The target is a SEC-C motif-containing protein from Pseudomonadota.

Target sequence: MKTNKPDPYQPCPCGSGKKYKFCCYAQGQQLSSEHPLAQIKKATQFPVSQCAVNVGWQQQGMANVFVIRQLPNGKYMFGVYLVDLMLLGVKDTFFNTNLSAESVQSMMRRTDMPVESIDYEDARNLIFGSIEFARQNHFEPHPDWENSKHIIEPERPFQPKFSFGMDGKPVYYQGIDDEVDEILAKLPKT

Starting minibinder: MSRELREKIEELLDELLELLESENFEFVREEIRRVKEALRRGGSRKFIAYRLFKLIFYIESFIHFADPESQERIERIVDKLEEAIQELRRERRR

All structures and binding effects described here are computed predictions that only experiments could confirm.

## Round 1: R41K, Y58M and S61R

In the starting binder, R41 forms a salt bridge with target E179, Y58 lies against target F94 and F95, and S61 hydrogen bonds to target N96 and the T97 backbone. Together, R41K, Y58M and S61R are predicted to weaken binding severely, so the starting sequence remains the working design.

The variant cannot be placed reliably on the target. Losing an aromatic ring or crowding the serine's site could be responsible, but the three changes cannot be separated.

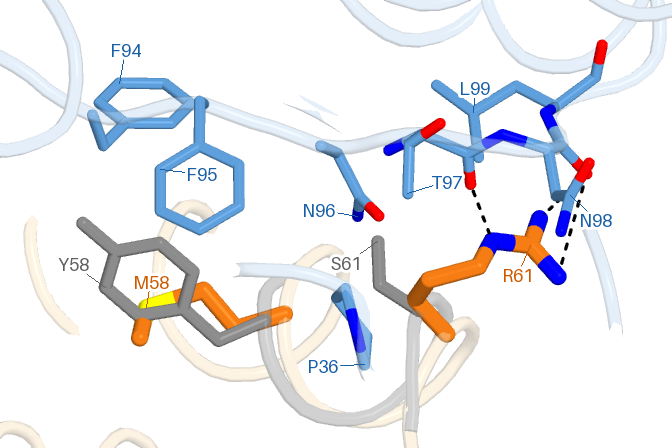
S61R and Y58M near target F94, F95, N96 and T97, with old side chains gray, new ones orange and target residues blue. The close-ups each come from a single predicted structure, whose polar contacts are dashed; some don't hold up in repeat predictions, and the text doesn't count them.

## Round 2: S44G, F53Q and R89D

Binder S44, in a loop, hydrogen bonds to target D177. F53 rests on target M107 and R110, and R89 only grazes R110. Changing all three is predicted to be neutral, and the variant is set aside.

G44 and D89 make no lasting contact, and binder E82 loses its salt bridge to target R110. Q53 hydrogen bonds to that arginine, which may offset the losses.

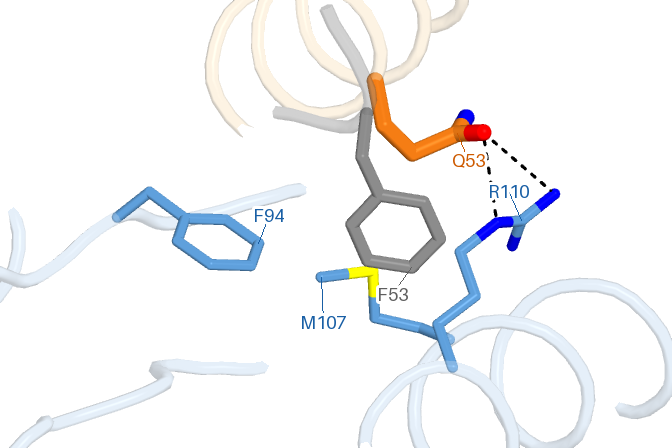
F53Q beside target F94, M107 and R110.

## Round 3: N24D, H64K and R89H

The binder's loop residue N24 makes a backbone hydrogen bond to target H35. H64 brushes target S32 and N98, as R89 does target R110. With these changes the modelled interface improves, and all three enter the working design.

D24 keeps the backbone bond and adds packing against H35, while K64 hydrogen bonds to the target backbone at S32 and E34. H89 has no steady partner, and the bridge from binder E82 to target R110 lapses. Lysine's reach toward backbone carbonyls is a plausible benefit, though no change is tested alone.

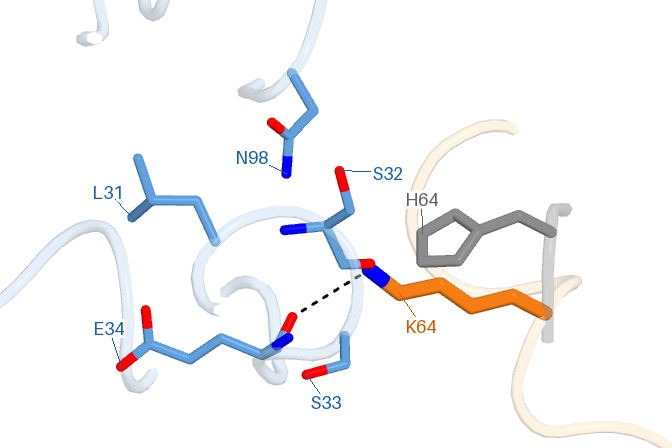
H64K beside target S32, E34 and N98.

## Round 4: S61L and S70D

Binder S61, on helix 3, touches target P36 and hydrogen bonds to N96, while S70 has no stable target contact. The pair S61L and S70D is expected to hurt and is dropped.

D70 also stays out of contact. L61 touches target P36, F95, N96 and T97 but cannot make the hydroxyl's hydrogen bond, and binder F27 and K64 each lose a contact. A bulky side chain may fit poorly here, even when it touches more of the target.

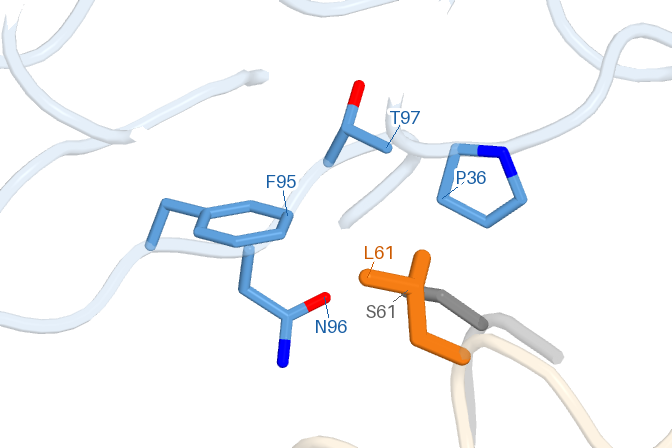
S61L among target P36, F95, N96 and T97.

## Round 5: Y58D

Binder Y58 sits on helix 3 against target F94 and F95. With aspartate in its place, the design is expected to be a weaker binder, so tyrosine stays.

D58 only skims target F95 and N96. This single change probably costs twice: it removes aromatic packing and puts a charge beside a hydrophobic patch.

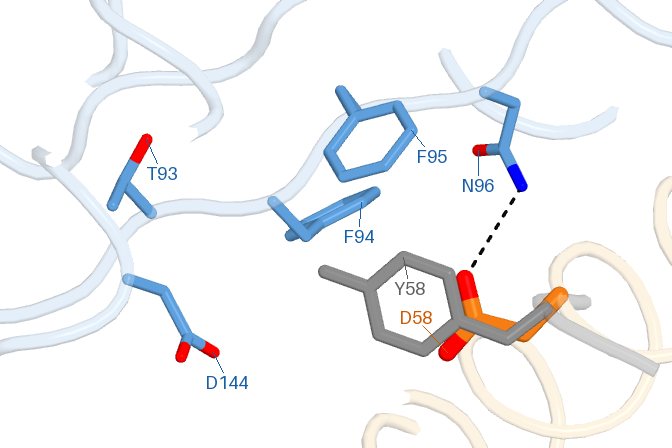
Y58D near target F94, F95, N96 and D144.

## Round 6: F47Q and K64F

Binder F47 leans on target D177, and K64 bonds to the backbone of target S32 and E34. Making both changes leaves the modelled interface about as good as before, and neither is kept.

Q47 hydrogen bonds to D177, and binder R51 gains a salt bridge there, while binder S44 loses its bonds to it. F64 finds no lasting partner. Gains and losses may cancel, or the lysine's bonds may matter little.

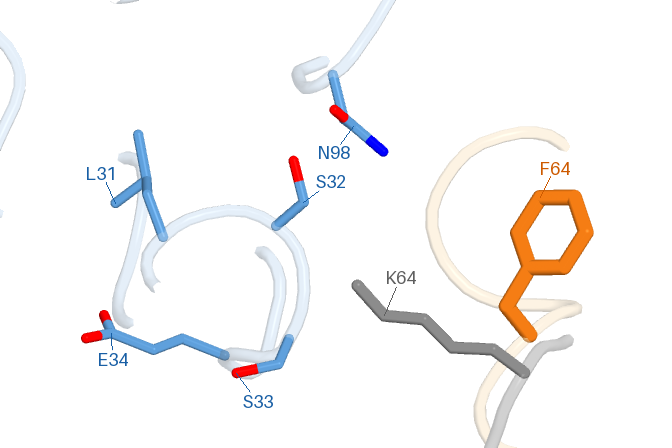
K64F near target S32, E34 and N98.

## Round 7: F27Y and F47M

On binder helix 2, F27 contacts target L37 and F95, while F47 on helix 3 meets target D177. The combination of F27Y and F47M is predicted to be deleterious and is discarded.

M47 still meets D177. Y27 keeps F95 but leaves L37 for target D144 and N147, hydrogen bonding to D144. That bond may not repay the lost hydrophobic contact, although the methionine could also be at fault.

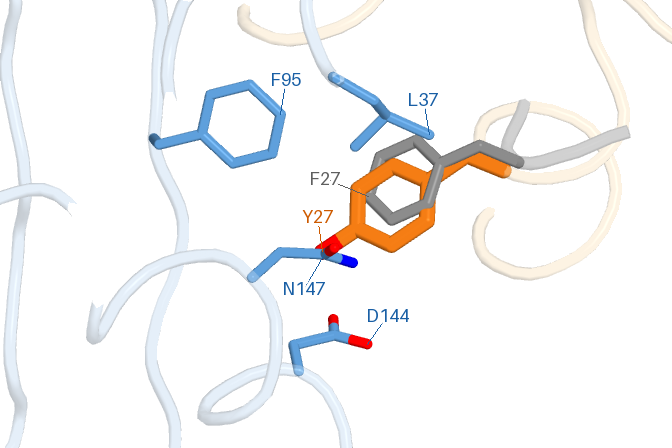
F27Y among target L37, F95, D144 and N147.

## Round 8: D24E

Binder D24 rests against target H35 and bonds to it through the backbone. Lengthening it to glutamate is expected to make little difference, so aspartate remains.

E24 makes the same contacts, as suits an interaction that relies partly on main-chain atoms.

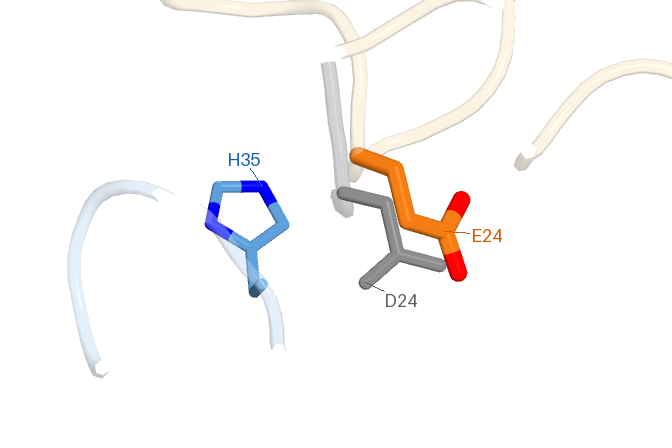
D24E beside target H35.

## Round 9: S44D and F62T

Binder S44 hydrogen bonds to target D177, and F62 covers target H35 and P36. The two substitutions are predicted to have no clear net effect and are not adopted.

D44 touches target I176 instead, and T62 retains only P36. Binder F27 picks up the contact with H35, perhaps compensating for the missing ring.

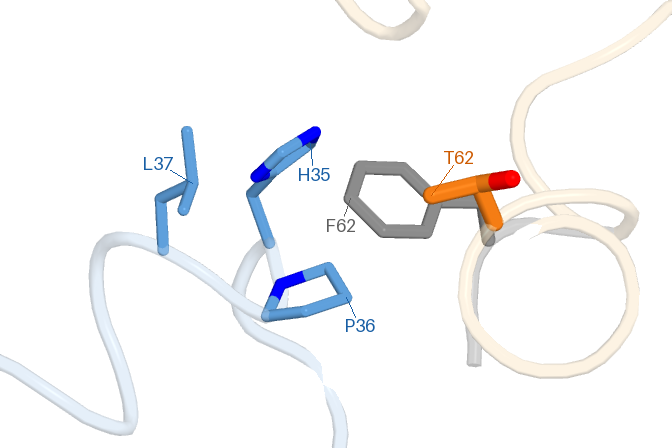
F62T beside target H35, P36 and L37.

## Round 10: F57Y, Y58F and K64M

Binder F57 touches target M107 and makes a backbone hydrogen bond to N96. Y58 contacts target F94 and F95, and K64 bonds to the target's S32 and E34 backbone. With all three changed, the modelled interface deteriorates, and the working design stands.

Y57 adds contact with target S103 and a hydrogen bond to R110. However, F58 keeps only F95, M64 merely rests against S32, and binder S61 loses its bond to N96. These scattered losses may outweigh the additions.

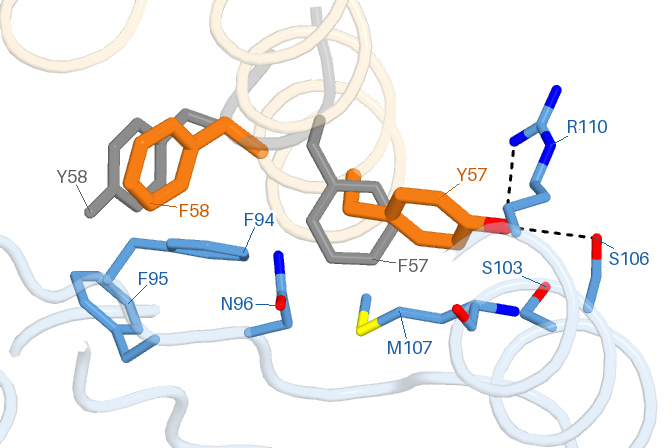
F57Y and Y58F near target F94, F95, N96, S103, M107 and R110.

## Round 11: F53L and F65L

Both phenylalanines lie on binder helix 3, F53 against target M107 and R110, and F65 against target H35 and P36. Turning both into leucine is expected to help, and the pair joins the working design.

L53 keeps R110, and L65 keeps both partners. Binder F62 gains target F95 and the salt bridge from binder E82 to R110 returns, although K64 loses its bond to target E34. Smaller hydrophobic side chains may let the helix settle better, but neither leucine can be credited individually.

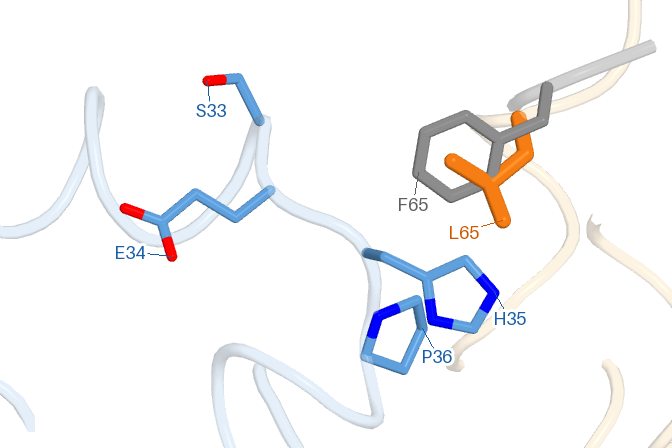
F65L beside target H35 and P36.

## Round 12: F27V and Y58D

Binder F27 now contacts target F95, while Y58 lies on target F94 and F95 and hydrogen bonds to D144. Replacing both rings is predicted to weaken binding, so both are retained.

V27 touches target L37 instead, and D58 again hardly reaches F95 and N96. Stripping the cover from F95 is a likely cause. Since Y58D was unfavorable alone, this says little about valine.

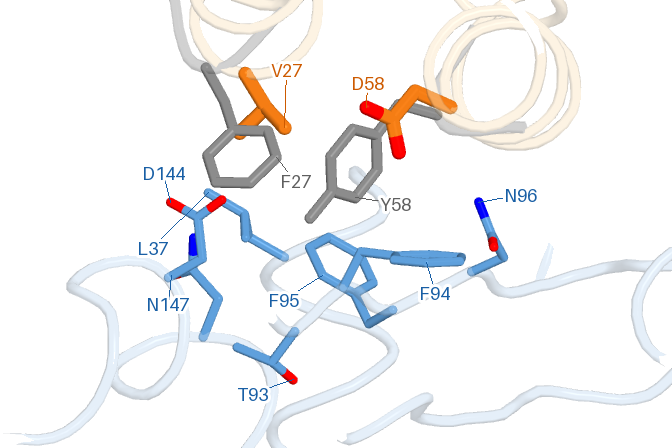
Y58D and F27V around target L37, F94, F95 and D144.

## Round 13: R34E, E60Q and E82A

Binder R34 and E82 form salt bridges with target D144 and R110, respectively. E60 touches target L99 and hydrogen bonds to S103. Changing the three together is predicted to be neutral, and none is carried forward.

Both bridges disappear, and Q60 keeps only the L99 contact. Such ion pairs may contribute little because water competes for their charges.

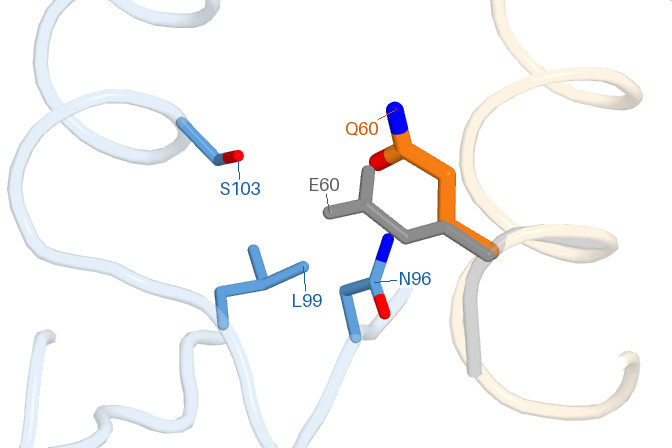
E60Q near target N96, L99 and S103.

## Round 14: R51K

Binder R51 makes a salt bridge with target D92. Lysine here is expected neither to help nor to hurt, and arginine stays.

K51 has no persistent contact. The bridge appears dispensable, possibly because binder K54 also pairs with D92.

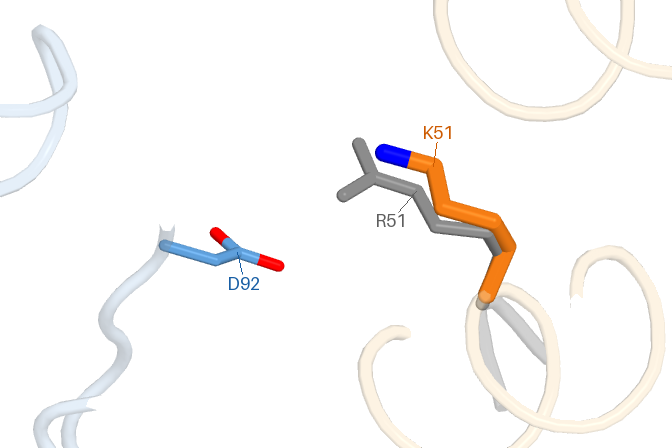
R51K near target D92.

## Round 15: F57N

Binder F57 lies against target M107, with its backbone bonded to target N96. Asparagine at this position is predicted to strengthen binding and becomes part of the working design.

N57 nestles against target F78, F94 and N96, keeping the backbone bond and adding a side-chain hydrogen bond to N96. Some bonds are lost elsewhere, including that from binder Y50 to target D92. The compact amide apparently fits a spot that the ring does not reach and finds a polar partner there.

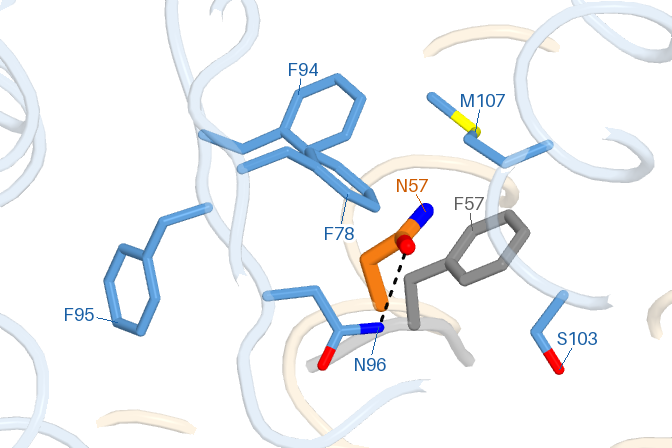
F57N among target F78, F94, N96 and M107.

## Round 16: N57Y

Binder N57 contacts target F78 and F94 and hydrogen bonds to N96. The tyrosine variant is expected to be a much weaker binder, so asparagine is kept.

Y57 touches target F94 and M107 and bonds to the M107 backbone, but gives up F78 and the side-chain bond to N96. Binder S44 also loses its bonds to target D177. As with phenylalanine, the ring seems too large for the asparagine's niche.

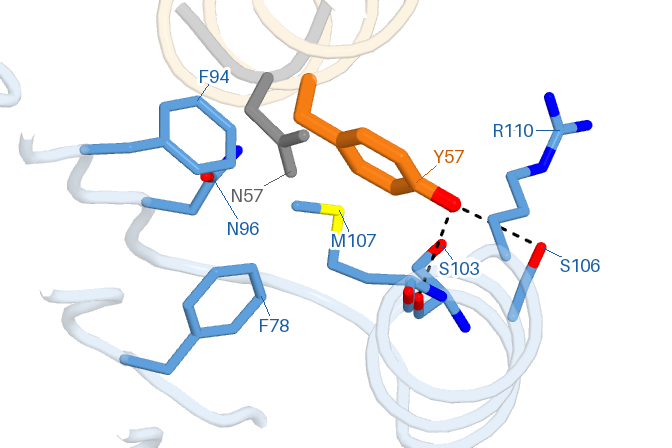
N57Y among target F78, F94, N96 and M107.

## What the predictions favor

The best design comes from round 15 and carries N24D, F53L, F57N, H64K, F65L and R89H. It is expected to be a much stronger binder than the start, and its interface is modelled with confidence.

Final sequence: MSRELREKIEELLDELLELLESEDFEFVREEIRRVKEALRRGGSRKFIAYRLLKLINYIESFIKLADPESQERIERIVDKLEEAIQELHRERRR

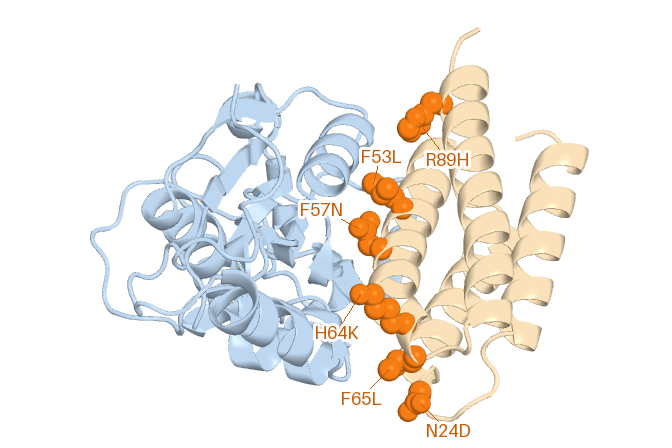
The final complex, with the target pale blue, the binder pale orange and the side chains that differ from the start as orange spheres.

Binder helix 3 carries most of the modelled interface, lying across the target strand from D92 to N96. The clearest preferences, each backed by a single change, are asparagine at binder position 57, facing target N96, and tyrosine at 58, over target F94 and F95. Binder K54 bridges target D92 and D144 but was never varied.

Evidence from combined changes favors leucine at binder positions 53 and 65, facing target R110 and the H35–P36 pair, respectively. It also supports phenylalanine at 27 and a small serine at 61. Binder positions 24, 34, 44, 51 and 82 appear more tolerant, and D24 and K64 have no steady contacts in the final model.

The predictions argue against an aromatic ring at 57, aspartate at 58 and, less certainly, bulk at 61. This target seems to reward close fit around F94, F95 and N96 more than additional salt bridges or larger side chains.